The target was a bacterial SCP2 domain-containing protein.

Target sequence: MFRTGPPVDAAAPVPYFPTHILYRTPPAMSAPPRYWTPAFIERFVDRMNHDPDFQKEIQGFEGAIELRCLDTPDGKDVSATYTFDEGFVSVKVDEDAAPSARLREQPFDRKRLFARATAPYAVWKKLDTGEMTAVGALASPDYRIEGSKMKIMLNMNVFNAMSVLAAGIEKTY

Starting minibinder sequence: MEETFLIIIVKVNGDIILTIAIPEDDDDDDIQDVFRRIQASIDKAHAELGNKPIDVEVVFYRSSDPDKKYIFRFKLK

All structures and outcomes were computed rather than measured, each effect coming from a comparison of predicted interfaces.

## Step 1: Positions 35 and 39

With leucine in place of Phe35 and tyrosine in place of Gln39, both in the binder's helix, predicted binding was far weaker than for the starting design, which was retained. Phe35 had rested against the target's Val135, Leu138 and Met156, whereas leucine reached Leu138 and Ile145. Position 39 traded target Ala139 for Leu138, and the binder shifted. The smaller leucine may have filled the nonpolar patch poorly, although either swap could have contributed.

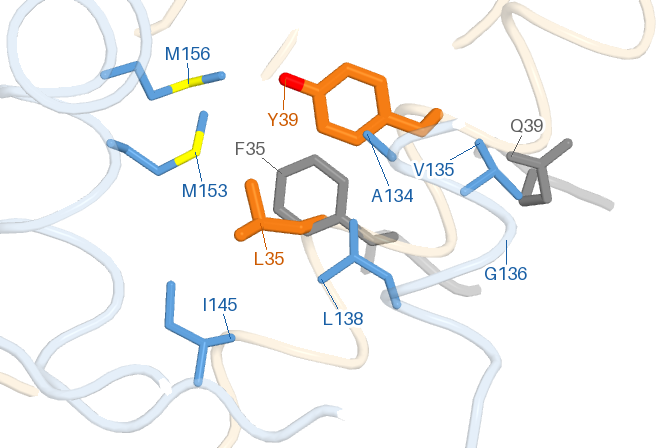
Leucine in place of Phe35 and tyrosine in place of Gln39, with old side chains gray, new ones orange and target residues, including Val135, Leu138 and Met156, blue. In every panel, a dashed line is a polar contact in that particular model; the text follows the consensus of the predictions, so the two can differ.

## Step 2: Positions 32 and 70

Judged against the starting design, aspartate in place of Gln32 and lysine in place of Tyr70 greatly diminished predicted binding. From the helix, Gln32 had hydrogen-bonded to the target backbone at Leu138, Ser140, Tyr143 and Ile145; aspartate paired with target Lys149 instead. On the fourth strand, lysine still reached target Asn157 but lost Met156 and Asn160. The binder shifted, and neither swap was kept.

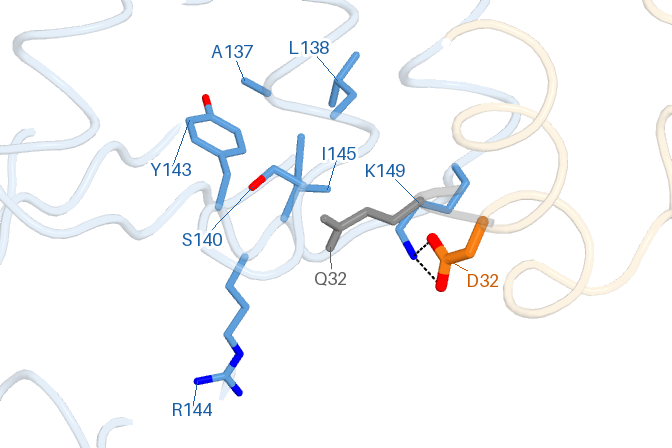
Aspartate in place of Gln32, with target Leu138, Ser140, Tyr143, Ile145 and Lys149.

## Step 3: Positions 31 and 39

The variant with serine in place of Ile31 and valine in place of Gln39, both in the helix, was dropped, as it was predicted to bind far worse. It could not be placed reliably on the target, so its contacts were unknown. Ile31 had nestled among the target's Lys149, Ile152 and Met153, whose long, largely nonpolar side chains probably offered little to a small, polar serine.

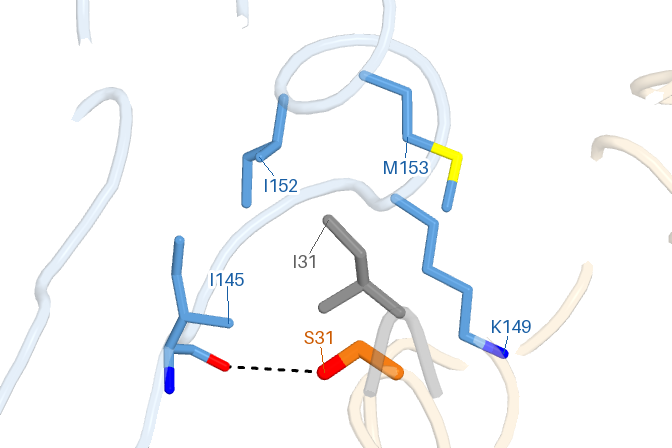
Serine in place of Ile31, with target Ile145, Lys149, Ile152 and Met153.

## Step 4: Positions 28 and 39

With isoleucine in place of Asp28 and arginine in place of Gln39, modelled binding was much weaker, and both swaps were discarded. Arginine preserved the helix's contact with target Ala139. In the preceding loop, uncharged isoleucine could not replace Asp28's salt bridge to target Lys149, and the bridge from binder Asp26 also vanished. Binder Ile22 and Val34 lost contact with target methionines, suggesting a disturbance beyond the loop.

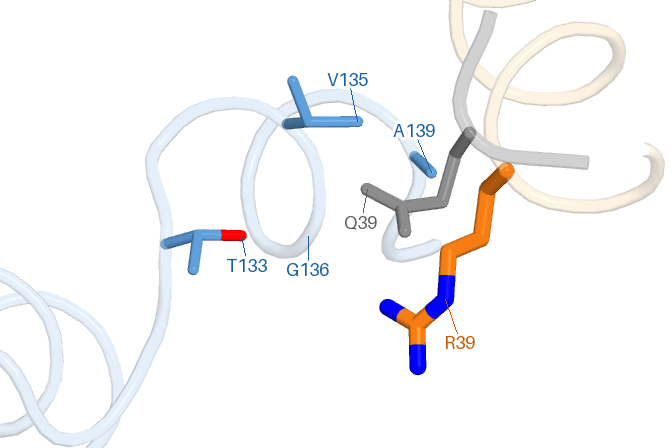
Arginine in place of Gln39, with target Val135, Gly136 and Ala139.

## Step 5: Positions 32 and 76

Compared with the starting design, isoleucine in place of Gln32 and glutamine in place of Leu76 sharply reduced predicted binding and were set aside. Isoleucine, whose side chain cannot form hydrogen bonds, gave up those to the target backbone and only grazed Leu138 there. Position 76, on the fourth strand, went from no stable contact to brushing target Thr133. The loop's salt bridges to target Lys149 also disappeared, so much seemed to be lost for little in return.

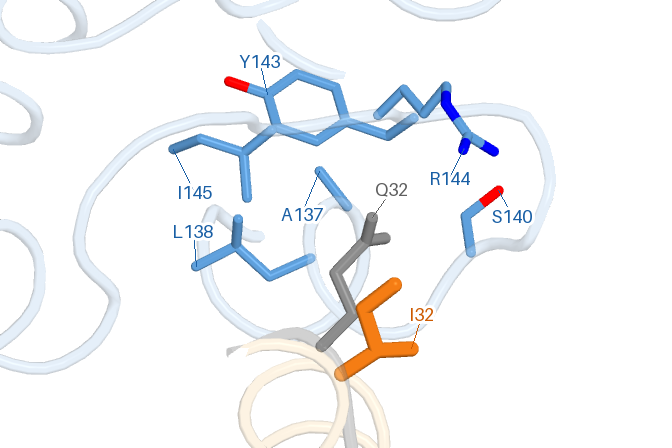
Isoleucine in place of Gln32, with target Leu138, Ser140, Tyr143 and Ile145.

## Step 6: Positions 26 and 76

The variant with lysine in place of Asp26 and threonine in place of Leu76 was predicted to bind worse and was dropped. Reversing the charge removed Asp26's salt bridge to target Lys149, and binder Asp28 lost its bridge too. Neither residue at position 76 engaged the target steadily, making like-charge repulsion at the loop a plausible cause.

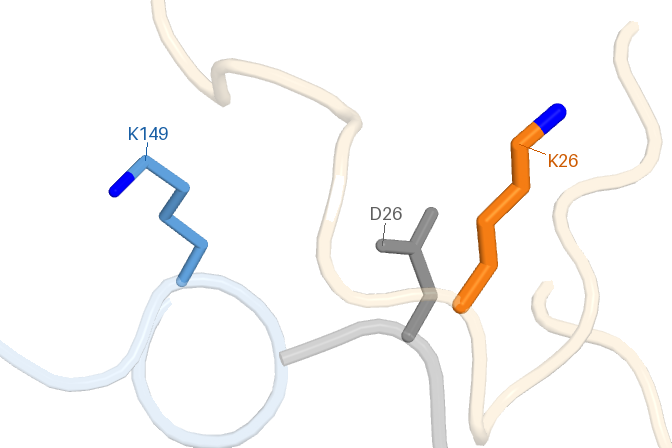
Lysine in place of Asp26, with target Lys149.

## Step 7: Positions 35 and 72

With leucine in place of Phe35 and isoleucine in place of Phe72, computed binding was far weaker, so the starting design remained the best so far. Leucine held target Leu138 but lost Val135 and Met156. On the fourth strand, Phe72 had covered the target's Ala134, Val135 and Asn160, whereas isoleucine merely skimmed Asn160. Removing both rings probably left this surface poorly covered.

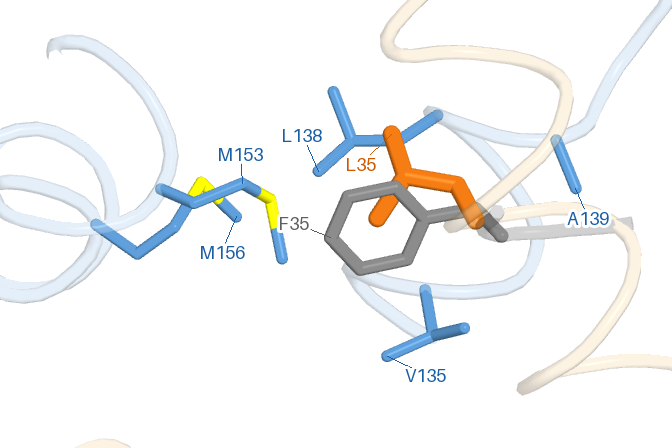
Leucine in place of Phe35, with target Val135, Leu138 and Met156.

## Step 8: Positions 70 and 72

Judged against the best design so far, phenylalanine in place of Tyr70 and methionine in place of Phe72 improved predicted binding, and both were carried forward. Lacking the hydroxyl, Phe70 lost a hydrogen bond to target Asn160 but still lay against Met156, Asn157 and Asn160. Met72 made only light contact with target Ala134, Val135 and Met156. Meanwhile, binder Ile38 reached target Val135, and binder Phe60 reached target Met156. The pair of swaps may have let the nonpolar surfaces settle closer together.

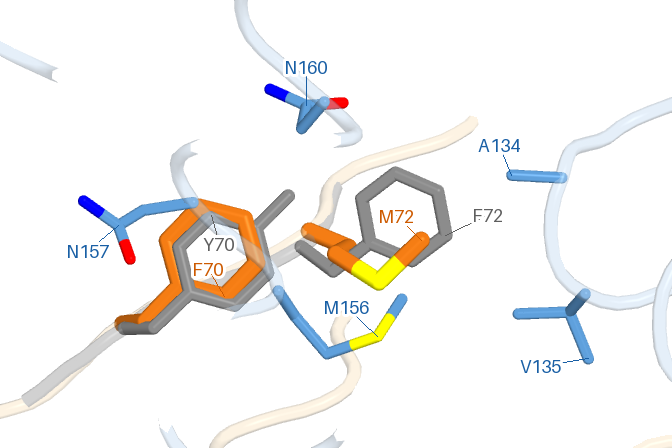
Phenylalanine in place of Tyr70 and methionine in place of Phe72, with target Val135, Met156, Asn157 and Asn160.

## Step 9: Positions 39 and 58

The variant with tyrosine in place of Gln39 and phenylalanine in place of Val58 was rejected, with far worse predicted binding than the step 8 design. Tyrosine spread across target Val135, Gly136 and Ala139 but lost the hydrogen bond that glutamine had made to the Gly136 backbone. On the third strand, Phe58 met target Val135 more fully than valine had, while binder Ile38 lost that contact. Two added rings may have crowded the site.

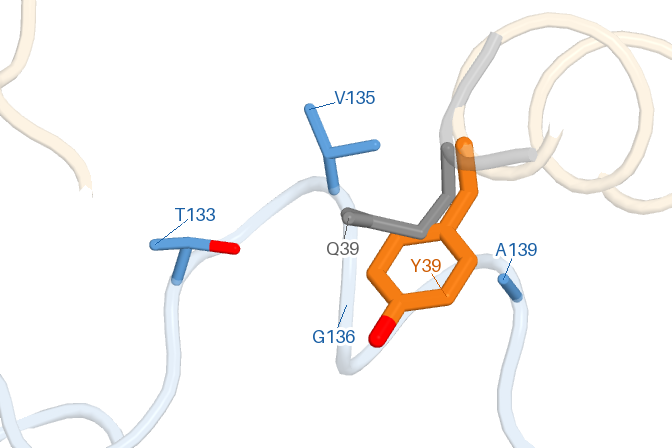
Tyrosine in place of Gln39, with target Val135, Gly136 and Ala139.

## Step 10: Positions 62 and 70

With proline in place of Arg62 and leucine in place of Phe70, predicted binding was weaker than for the best design so far, and neither was kept. Proline, generally ill suited to strands, retained only a trace of arginine's contact with target Leu154. Leucine no longer reached target Asn160, and binder Phe35 and Phe60 both lost target Met156. Either a distorted third strand or the missing ring could have loosened the fit.

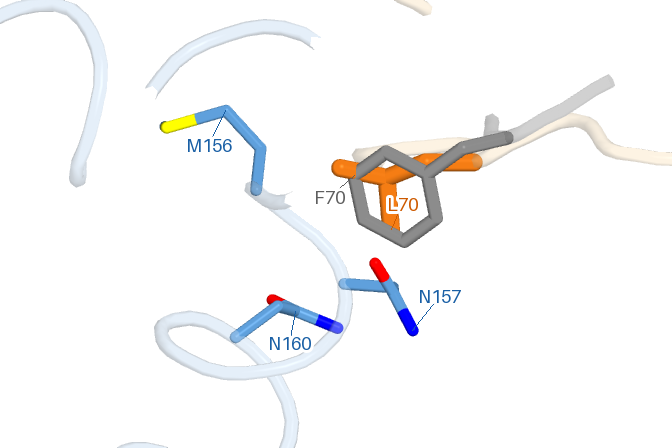
Leucine in place of Phe70, with target Met156, Asn157 and Asn160.

## Step 11: Positions 28 and 64

Relative to the best design so far, serine in place of Asp28 and threonine in place of Ser64, both in loops, left predicted binding about the same and were not adopted. The salt bridge from position 28 to target Lys149 became a glancing contact, while position 64 had no stable partner before or after. That bridge therefore appeared dispensable, and its loss alone was unlikely to explain step 4.

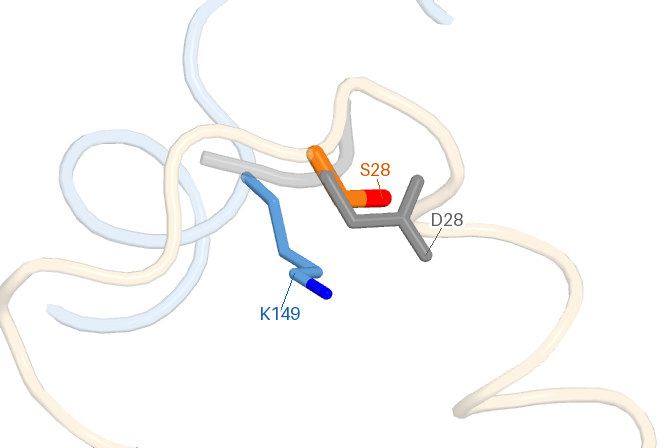
Serine in place of Asp28, with target Lys149.

## Step 12: Positions 39 and 60

The variant with aspartate in place of both Gln39 and Phe60 brought no clear gain or loss in modelled binding, so the step 8 design stayed. Asp39 kept target Ala139 but lost the hydrogen bond to Gly136, while position 60, on the third strand, moved from target Met156 to Met153. Binder Asp26 lost its salt bridge. New contacts, including a backbone hydrogen bond between binder Asp28 and target Lys149, may have compensated.

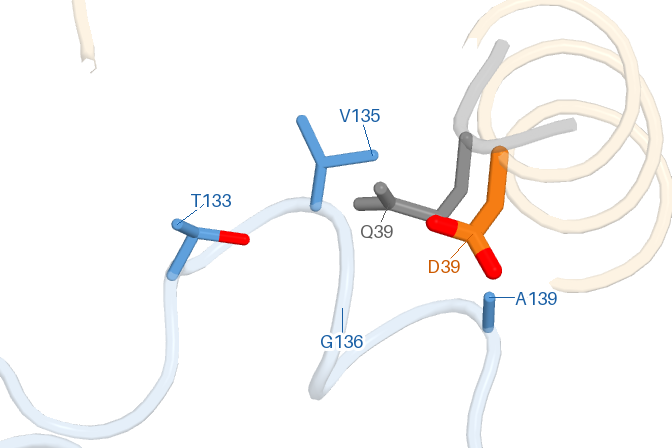
Aspartate in place of Gln39, with target Gly136 and Ala139.

## Step 13: Positions 32 and 76

With arginine in place of Gln32 and glutamine in place of Leu76, predicted binding was stronger than for the best design so far, and both swaps were carried forward. Arginine gave up the hydrogen bonds to the target backbone and lay along target Ala139 and Pro141. Binder Phe35 gained contact with that alanine as Gln39 lost it, and position 76 no longer brushed target Thr133. Because Gln76 had also appeared in step 5, the long arginine seemed the likelier contributor, although the two parent designs differed.

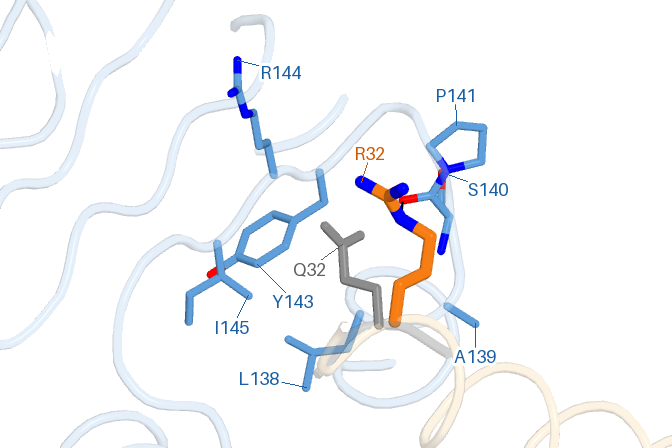
Arginine in place of Gln32, with target Leu138, Ala139, Ser140 and Pro141.

## Step 14: Positions 24 and 35

Judged against the step 13 design, valine in place of Glu24 and isoleucine in place of Phe35 greatly diminished predicted binding and were discarded. In the loop, valine firmed up a faint contact with target Met150. Isoleucine retained target Val135, Leu138 and Ala139 but lost Met153 and Met156, and binder Arg32 parted from target Pro141. Like leucine, isoleucine appeared too short to span the patch.

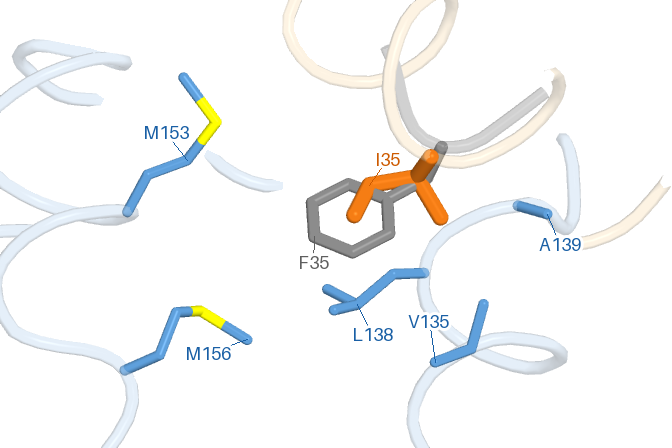
Isoleucine in place of Phe35, with target Val135, Leu138, Met153 and Met156.

## Step 15: Positions 21 and 46

The variant with lysine in place of both Ala21 and His46 showed essentially no gain or loss in predicted binding and was not adopted. These positions, on the second strand and the helix respectively, made no lasting target contact before or after, which probably explained their tolerance of charge.

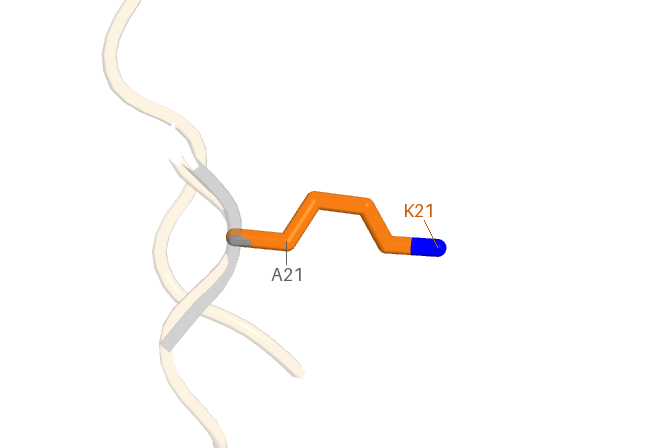
Lysine in place of Ala21, with no target residue close enough to be drawn.

## What the predictions favored

The best design overall came from step 13 and was predicted to bind far better than the start. It carried Arg32, Phe70, Met72 and Gln76.

Final sequence: MEETFLIIIVKVNGDIILTIAIPEDDDDDDIRDVFRRIQASIDKAHAELGNKPIDVEVVFYRSSDPDKKFIMRFKQK

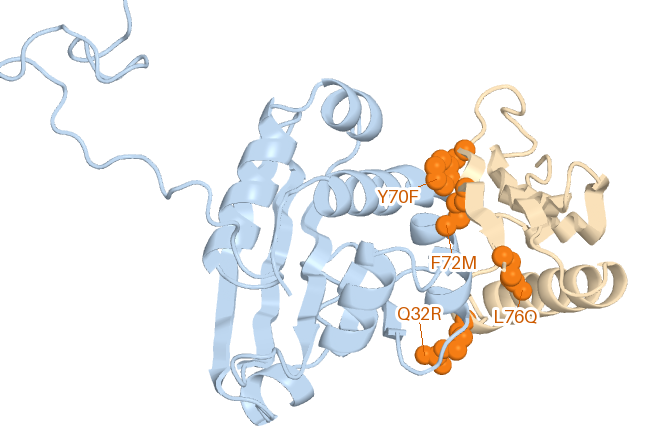
The whole final complex, with the target pale blue, the binder pale orange and side chains that differ from the start as orange spheres.

The predictions favored a largely nonpolar binder face. At its center, Phe35 spanned the target from Val135 and Leu138 to Met153 and Met156, with Ile31 beside target Ile145 and Ile152. Phe70 supplied a ring against target Met156, Asn157 and Asn160, and was favored together with the flexible Met72. At position 32, long polar side chains fared best, whether glutamine bonding to the target backbone or arginine lying along target Ala139 and Pro141.

Around this core, binder Leu6 and Ile22 covered target Met150 and Met153, and binder Ile38 and Phe74 met target Val135, although none of these was varied. Binder Arg62 rested on target Leu154, and an acidic loop faced target Lys149, with binder Asp29 providing the final salt bridge.

The predictions disfavored variants with aliphatic residues at binder position 35, serine at 31, aspartate or isoleucine at 32, lysine or leucine at 70, proline at 62, lysine at 26 or isoleucine at 28. Variants with tyrosine, valine or arginine at 39 also fared poorly, whereas aspartate there was tolerated. Because every swap was tested with a partner, the firmest guidance came from recurring patterns, above all the preference for an aromatic ring at position 35.